Mutating an antibody Fv against ribosomal protein uL30

The surface this antibody covers on uL30, a protein of the bacterial large ribosomal subunit, runs from a loop across a helix to the neighbouring strands, and it is rich in arginine and lysine. None of these antibodies has been made or assayed, so every structure and outcome is computed.

Target sequence: MAEKKKSKLKITLVKSLIGRPETQRRTVRALGLTRMHQTVEQNDVPQIRGMVNRIRHLVKVEEA

Starting Fv: VH: EVQLVESGGGLVQPGGSLRLSCAASEITKSIKRSRWVRQAPGKGLEWVSDIFLKSIINYADSVKGRFSISRDNSKNTMYLQMSDLRAEDTAVYYCARGTKSLPNVLAVWGQGTTVTVSS VL: DIQMTQSPASLSASVGDRVTISCQASQDVFDDLNWYQHKPGRAPKLLIFDASKLHTGVPSRFSGSGSGTHFTLTISSLQPEDIATYYCLQSDGPHITFGGGTKVEIK

Structure prediction before any mutation:
């Protein structure tokens, strides 16, 4: 059985975290995002998809 | 510059199925998120579903379990498969997406396609 | 879900009048609030995003203000082409929600 190569996501913070709930800020930080317009790469796995979905209004997502 | 065209609407009986399509005039790599919004007769706008990537999909509670959103990037087309249709699903269905500069905002809209669910 | 309440449901004004439309959220939505214009037989049109930012190509007579739970859309000098239904949209909750709409007519 052939193992499929995991795809990656480019995630960019596009909205300010100022005044937002700590749960949203924690999720953003857990993705490795610390600044406006910063882009990080993450594996496209269920945990990462769940985190992105929780803060979907704060980020832009592209396939790497 | 980007144009969206919905199709697939029509008259269907309760319990029936329809598949809606939303074709885009060009592909944009920075905008993968596409959404369905509907308006029932005499009512306001209501969000139905969105798709970021194949694996990042959300539904309104009123359609969850009955509707399925998908996308075919080779055809630059988004689909909404509607099943177990009910009278309250009667509406004009719009597709919408962002722009390069506003990727998460409903900035570009199609003209809409009408679904009528009637016995 | 976050409920969005618009007021008034409809209004009638003269050309040149200042028109103000209110939108109230059932919980804090920060600045995640957009405004749309919708004319019969046409697609909705984005006017304002992020509570107060004017979308490209939208006349400057349109403006948005507010944050948190109370937002307003203002048309500083109503024009005949502004006859439409206006909707607010919040995008901060798990599901996005529109207000019920405000129908604007000319006397």
């Amino acid at each position: 059985m052939a193992e499929k190569k995991k795809s990656k996501l480019k995630i960019t913070l596009v909205k300010s975290l100022i005044g937002r709930p700590e749960t949203q800020r924690r999720t953003v930080r857990a993705l490795g995002l610390t600044r406006m317009h910063q882009t990080v790469e993450q594996n496209d796995v269920p945990q990462i998809r769940g985190m992105v979905n929780r803060i979907r209004h704060l980020v832009k997502v592209e396939e790497a | 510059e980007v144009q969206l065209v919905e199709s697939g609407g029509g008259l269907v009986q309760p319990g029936g199925s329809l598949r809606l399509s939303c074709a885009a005039s060009e592909i944009t790599k920075s905008i993968k998120r596409s959404r369905w919004v509907r308006q029932a007769p005499g009512k306001g706008l209501e969000w139905v579903s969105d798709i970021f990537l194949k694996s990042i999909i959300n539904y309104a509670d009123s359609v969850k379990g009955r509707f399925s959103i998908s996308r075919d990037n080779s055809k630059n087309t988004m689909y909404l498969q509607m099943s177990d249709l009910r009278a309250e699903d009667t509406a004009v269905y719009y597709c919408a997406r962002g722009t390069k500069s506003l990727p998460n905002v409903l900035a570009v809209w199609g003209q809409g396609t009408t679904v009528t669910v009637s016995s | 879900d976050i409920q969005m309440t618009q007021s008034p449901a409809s209004l009638s004004a003269s050309v040149g009048d200042r028109v103000t439309i209110s939108c109230q959220a059932s919980q804090d939505v920060f600045d995640d609030l957009n405004w749309y214009q919708h004319k019969p037989g046409r697609a909705p049109k984005l006017l304002i995003f992020d509570a107060s930012k004017l979308h490209t190509g939208v006349p400057s007579r349109f403006s948005g203000s507010g944050s948190g739970t109370h937002f307003t859309l203002t048309i500083s000098s109503l024009q005949p082409e502004d006859i439409a239904t206006y909707y607010c949209l919040q995008s901060d909750g798990p599901h996005i929600t529109f207000g019920g709409g405000t129908k604007v007519e000319i006397k």

Antibody residues are marked HC or LC for heavy or light chain, and numbering is sequential along each chain. At the outset, the LC loops cover target Lys15 and Gly19 to Pro21, while the HC loops lie mainly along target Arg49 to Lys60. Each mutant is built on the best design so far, the parent, and compared with it.

The Fv with glycine in place of HC Ser55 and glutamate in place of LC Asp32 is a weaker predicted binder than the parent. The serine hydrogen-bonds to target Arg49, and the aspartate forms salt bridges with target Lys15 and Arg20. The mutant cannot be placed reliably on the target, so the cost could lie in the lost hydroxyl, the longer acid or both.

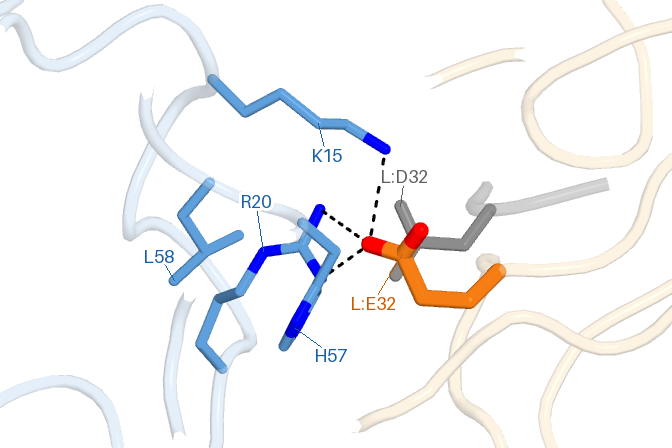
Glutamate in place of LC Asp32 near target Lys15 and Arg20, with the old side chain gray, the new one orange and target residues blue. In every panel, a dashed line is a polar contact in that particular model; some don't hold up in repeat predictions, and the text doesn't count them.

With aspartate in place of both HC Pro103 and LC Ser91, and glutamate in place of LC Asp92, predicted affinity holds. LC Glu92 keeps the bonds to target Arg20 and His57 and also reaches Gln24, but HC Asp103 lies against target Lys60 without forming a salt bridge. Contacts around target Arg56 shift too. The extra acid brings no evident net gain, and the parent stays.

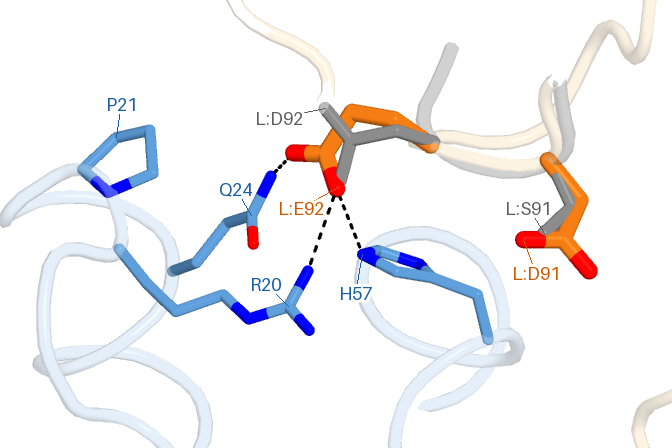
Glutamate in place of LC Asp92 and aspartate in place of LC Ser91, with target Arg20, Gln24 and His57.

Modelling suggests that tryptophan in place of both HC Ile56 and HC Asn104 greatly loosens binding. In the parent, the isoleucine rests against target Arg49 and Asn53, and the asparagine hydrogen-bonds to the backbone of target Arg56 and Val59. No dependable complex emerges for the mutant; perhaps one site or both lack room for an indole ring.

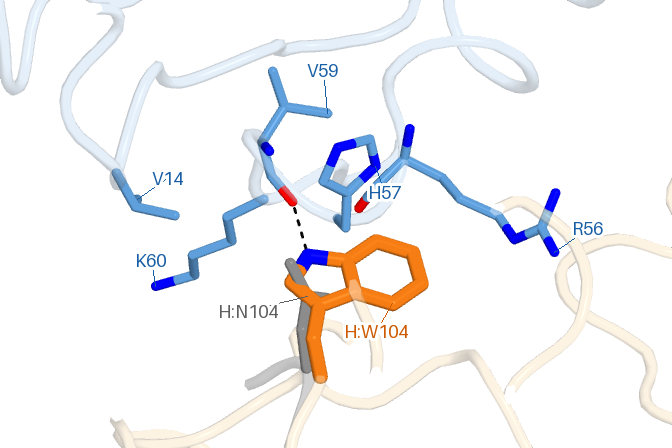
Tryptophan in place of HC Asn104, with target Arg56, His57 and Val59.

With valine in place of HC Lys29, computed binding comes out about equal to the parent's. The lysine only grazes target Glu62, and valine makes no lasting contact. Opposite charges this loosely paired probably contribute little, and the mutation is not kept.

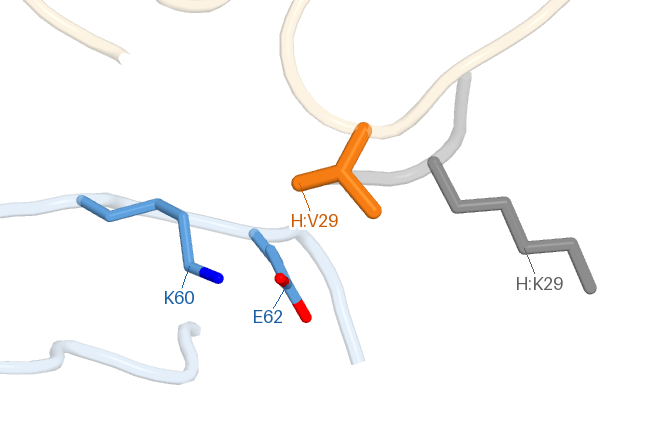
Valine in place of HC Lys29 near target Lys60 and Glu62, with the parent laid onto the new pose.

As for isoleucine in place of HC Ser30, predicted binding stays where it was. The serine brushes target Lys60 and Glu62, while isoleucine finds no steady partner. This position also seems to lie at the rim of the interface, and the parent is unchanged.

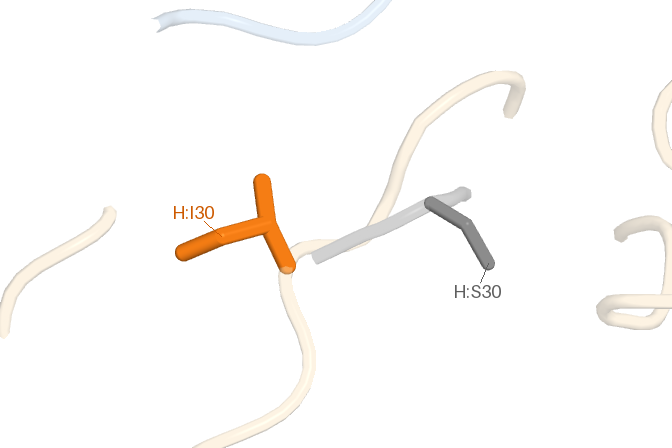
Isoleucine in place of HC Ser30, with the parent laid onto the new pose and no target residue close enough to draw.

Modelled binding by the mutant with methionine in place of HC Leu53, glutamine in place of LC Asp50 and tryptophan in place of LC His95 trails that of the parent. The leucine contacts target Leu9, the aspartate pairs with target Lys15, and the histidine just reaches target Arg56. Losing the charge pair is a plausible cost, but the mutant's placement is uncertain and the three effects cannot be separated.

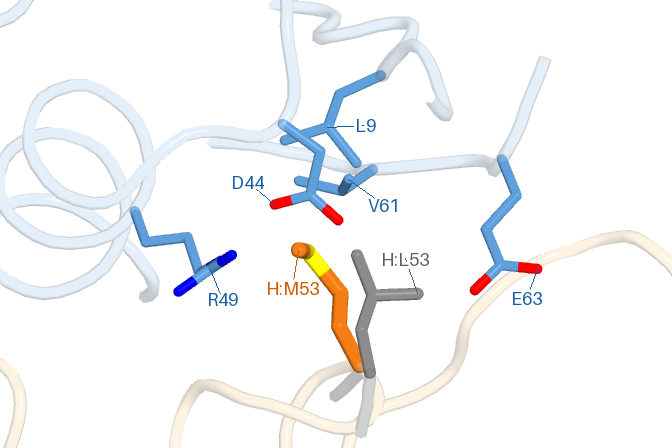
Methionine in place of HC Leu53, with target Leu9, Val61 and Glu63.

The Fv with threonine in place of HC Asn104 and tyrosine in place of LC Phe30 is a stronger predicted binder and becomes the parent. Threonine gives up the hydrogen bonds to the target backbone and settles against target His57. Tyrosine covers target Gly19, Arg20 and Pro21 as phenylalanine does, a stretch well suited to a flat ring. HC Ile56 also gains target Val52, though it does so in the neutral mutants too. Neither mutation can take the credit alone.

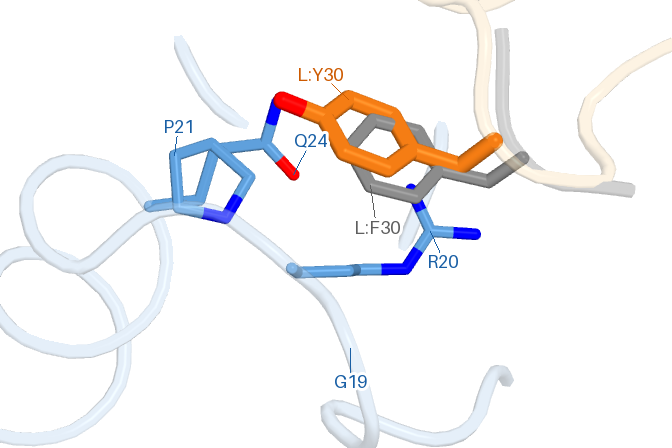
Tyrosine in place of LC Phe30, with target Gly19, Arg20 and Pro21.

As a result of glycine in place of HC Leu53 and lysine in place of HC Pro103, predicted affinity falls sharply. In this parent, the leucine lies against target Leu9, Val61 and Glu63, and the proline against target Val14 and Lys60. The mutant has no trustworthy binding geometry. Both loops may become more flexible, with glycine removing a nonpolar surface and lysine bringing like charge toward target Lys60.

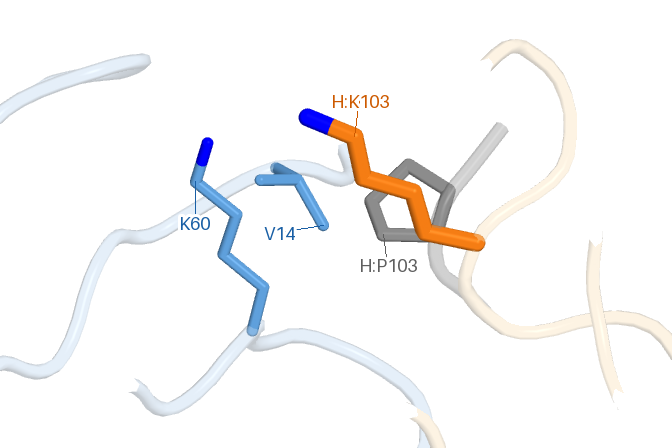
Lysine in place of HC Pro103, with target Val14 and Lys60.

The modelled complex suggests that leucine in place of HC Ser30, with asparagine in place of LC Asp32, loosens binding severely. The leucine stays peripheral. The asparagine exchanges salt bridges to target Lys15 and Arg20 for a hydrogen bond to Lys15, and a new bond from LC Tyr30 to the target Gly19 backbone does not compensate. Since HC position 30 tolerates isoleucine, the lost charge is the likelier cause.

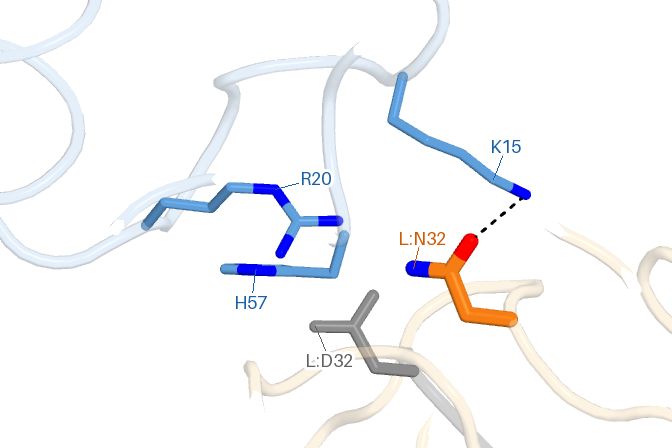
Asparagine in place of LC Asp32, with target Lys15, Arg20 and His57.

With glutamate in place of HC Ile56, leucine in place of HC Asn58 and glycine in place of LC Asp50, computed binding comes out weaker. Glutamate hydrogen-bonds to target Asn53 but lacks the isoleucine's contact with Val52, and forms no salt bridge with nearby Arg49. Leucine loses the asparagine's bond to target Asn53, and glycine abandons target Lys15. Any of these losses could contribute.

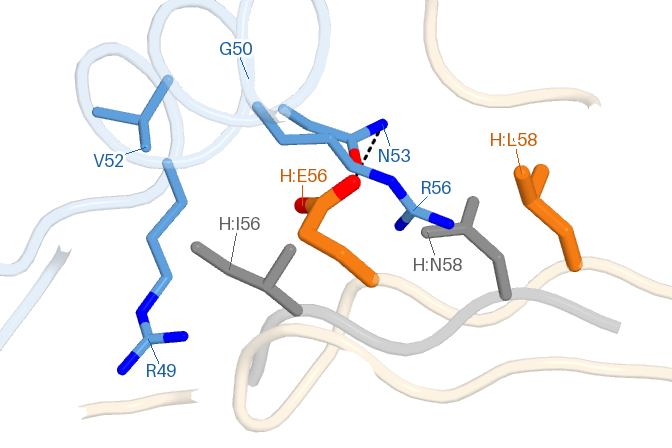
Glutamate in place of HC Ile56 and leucine in place of HC Asn58, with target Arg49, Val52, Asn53 and Arg56.

When it comes to histidine in place of LC Asp31, predicted binding gets worse. The aspartate bridges to target Lys15 and Arg20, whereas histidine, mostly uncharged at neutral pH, holds neither. With no other mutation involved, this is good evidence that the basic patch favors an acid here.

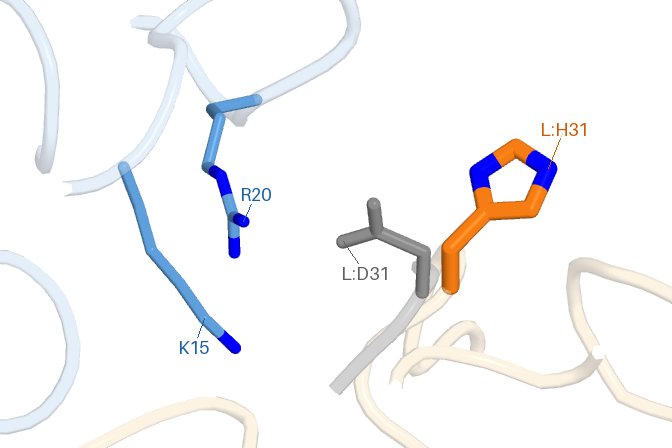
Histidine in place of LC Asp31, with target Lys15 and Arg20.

Predicted binding by the mutant with lysine in place of HC Ile57 falls short of the parent's. Neither side chain steadily touches the target, so the contacts do not explain the result. Added positive charge or a disturbed HC loop might be responsible.

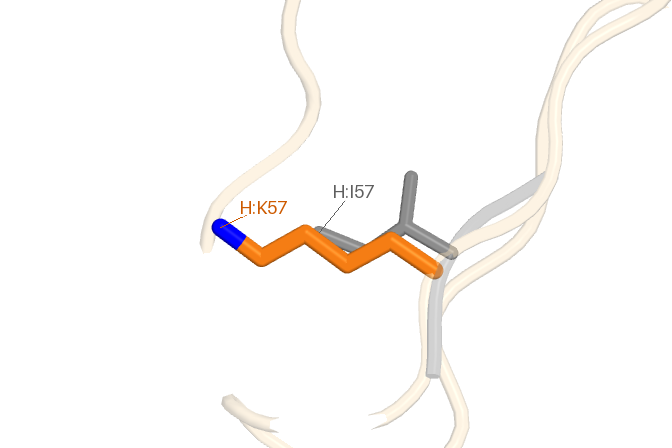
Lysine in place of HC Ile57, with no target residue close enough to draw.

The Fv with aspartate in place of HC Arg33, methionine in place of HC Ser34 and asparagine in place of LC Asp92 is a stronger predicted binder, and all three mutations carry forward. The arginine hydrogen-bonds to the backbone of target Arg56 and Val59; the aspartate instead forms a salt bridge with Arg56. Methionine makes no stable target contact, and asparagine loses the bridge to target Arg20. The charge reversal is the most appealing explanation, although it is not tested alone.

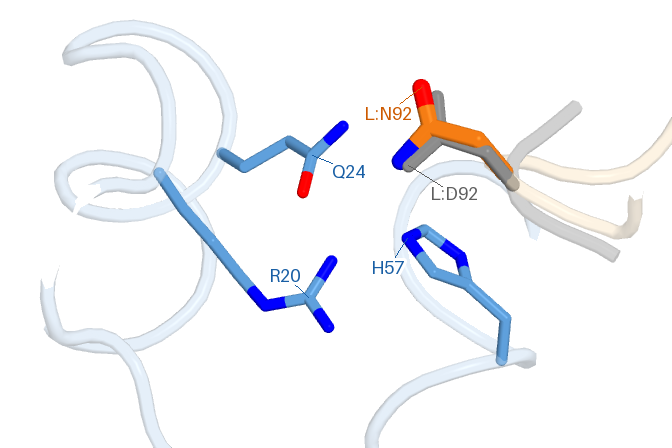
Asparagine in place of LC Asp92, with target Arg20, Gln24 and His57.

As a result of threonine in place of HC Asp50 and glutamate in place of LC Asn92, predicted affinity drops steeply. Glutamate restores the bridge to target Arg20 and hydrogen-bonds to Gln24 and His57, but threonine forfeits a salt bridge with target Arg56. Because LC Glu92 also occurs in an earlier neutral mutant, suspicion falls on the loss of the HC acid.

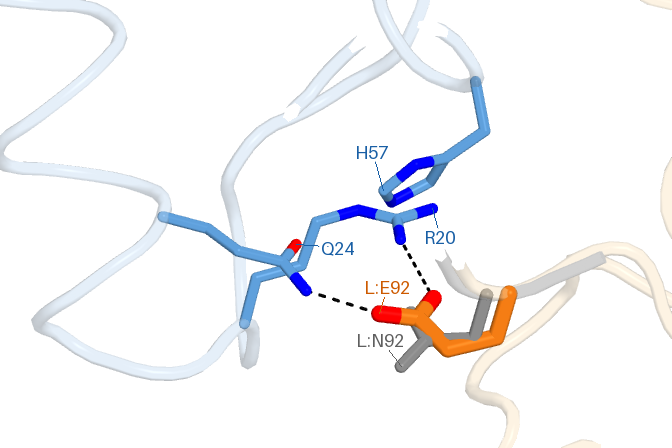
Glutamate in place of LC Asn92, with target Arg20, Gln24 and His57.

The modelled complex suggests that isoleucine in place of HC Phe52 tightens binding, and this mutant becomes the parent. The ring lies against target Val52, Asn53 and Arg56, while isoleucine keeps Arg56 and reaches Val61 on the strand. HC Asp50 gains packing against target Arg56, as does HC Leu53 against target Glu62 and Glu63. The smaller, branched side chain may let the whole loop seat better.

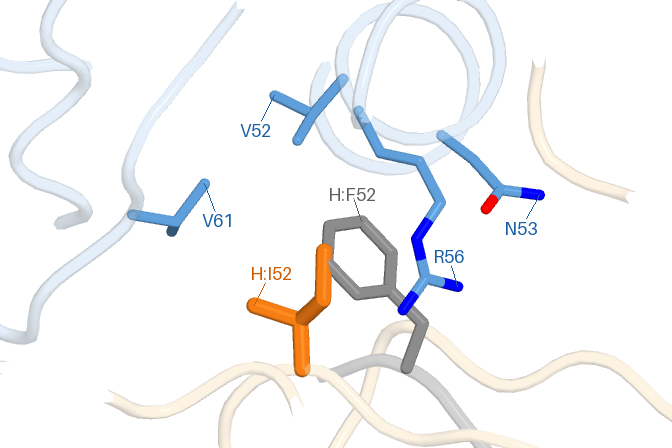
Isoleucine in place of HC Phe52, with target Val52, Asn53, Arg56 and Val61.

With alanine in place of HC Thr104 and glutamate in place of both LC Asp32 and LC Asp50, computed binding comes out weaker. Alanine still touches target His57, and LC Glu32 retains its salt bridges and adds packing. LC Glu50, however, lies against target Lys15 without the charge pairing. Acid length may matter here, though the smaller alanine could share the blame.

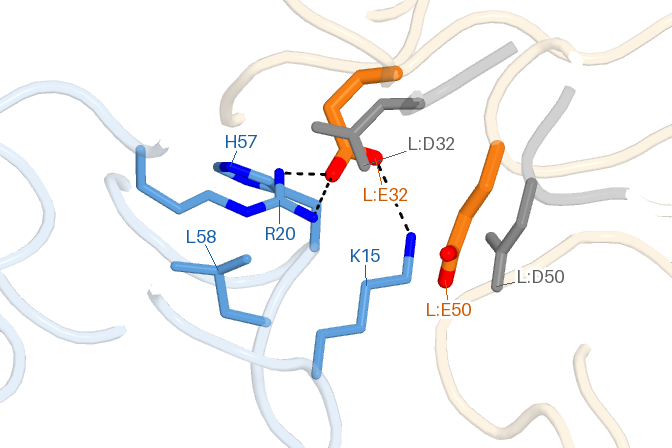
Glutamate in place of LC Asp32 and LC Asp50, with target Lys15, Arg20 and His57.

As for tryptophan in place of HC Arg35, predicted binding gets worse. The mutation removes a positive charge close to target Arg56 and sets a ring against it. But HC Asp33 loses its bridge to that arginine, HC Asp50 its packing there, and HC Pro103 its contact with target Lys60. The bulk seems to disrupt more than it repays, despite a new backbone hydrogen bond from LC Pro94 to target Arg56.

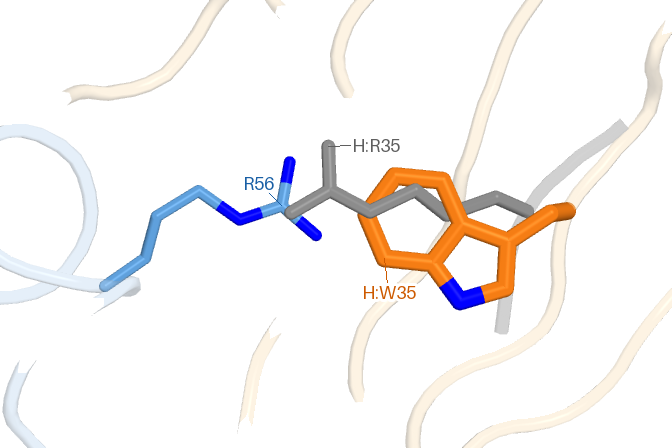
Tryptophan in place of HC Arg35, with target Arg56.

Modelled binding by the mutant with isoleucine in place of HC Pro103 trails that of the parent. Proline touches target Val14 and Lys60, while isoleucine keeps only Lys60. Nonpolar character alone is apparently insufficient, and the proline ring may also hold the loop in a useful shape.

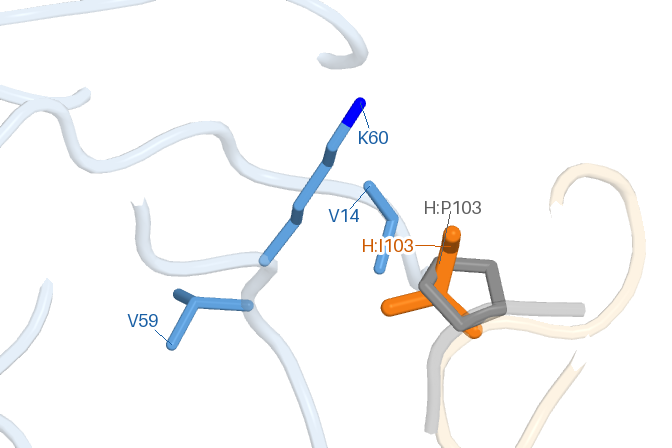
Isoleucine in place of HC Pro103, with target Val14, Val59 and Lys60.

The best design overall is therefore the parent that carries HC Asp33, Met34, Ile52 and Thr104 together with LC Tyr30 and Asn92. It is predicted to bind far better than the starting Fv, and its interface is modelled with confidence.

Final Fv: VH: EVQLVESGGGLVQPGGSLRLSCAASEITKSIKDMRWVRQAPGKGLEWVSDIILKSIINYADSVKGRFSISRDNSKNTMYLQMSDLRAEDTAVYYCARGTKSLPTVLAVWGQGTTVTVSS VL: DIQMTQSPASLSASVGDRVTISCQASQDVYDDLNWYQHKPGRAPKLLIFDASKLHTGVPSRFSGSGSGTHFTLTISSLQPEDIATYYCLQSNGPHITFGGGTKVEIK

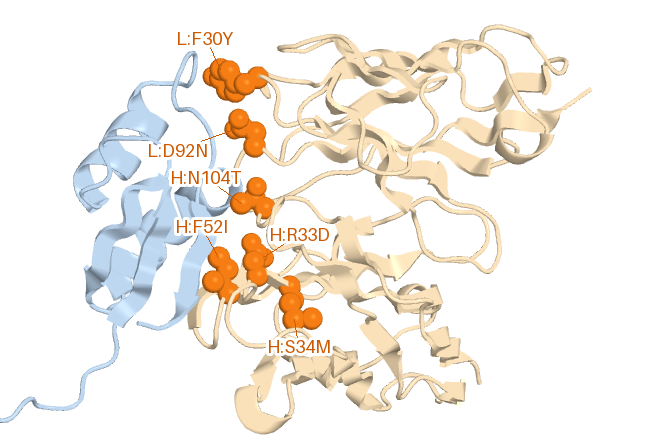
The whole final complex, with the target pale blue, the antibody pale orange and side chains that differ from the start as orange spheres.

What the predictions favor against this target is acid placed precisely at two basic sites. Target Lys15 and Arg20 take aspartates at LC 31 and 32, with LC Asp50 also serving the lysine, and target Arg56 takes aspartates at HC 33 and 50. Negative charge is not equally useful everywhere: LC 92 can give it up within an improved design, and acids at HC 56 and 103 find no salt bridge.

Around those charges, the models favor close packing: an aromatic ring at LC 30 over target Gly19 to Pro21, aliphatic side chains at HC 52, 53 and 56 along the helix and strand, proline at HC 103 against target Val14 and Lys60, and threonine at HC 104 beside target His57. Small polar residues at HC 55 and 58 supply hydrogen bonds to target Arg49 and Asn53. The predictions argue against neutralizing or lengthening the aspartates around target Lys15, removing HC Asp50, and introducing tryptophan, lysine or glycine into the HC contact loops, although several of these warnings rest on mutations made together.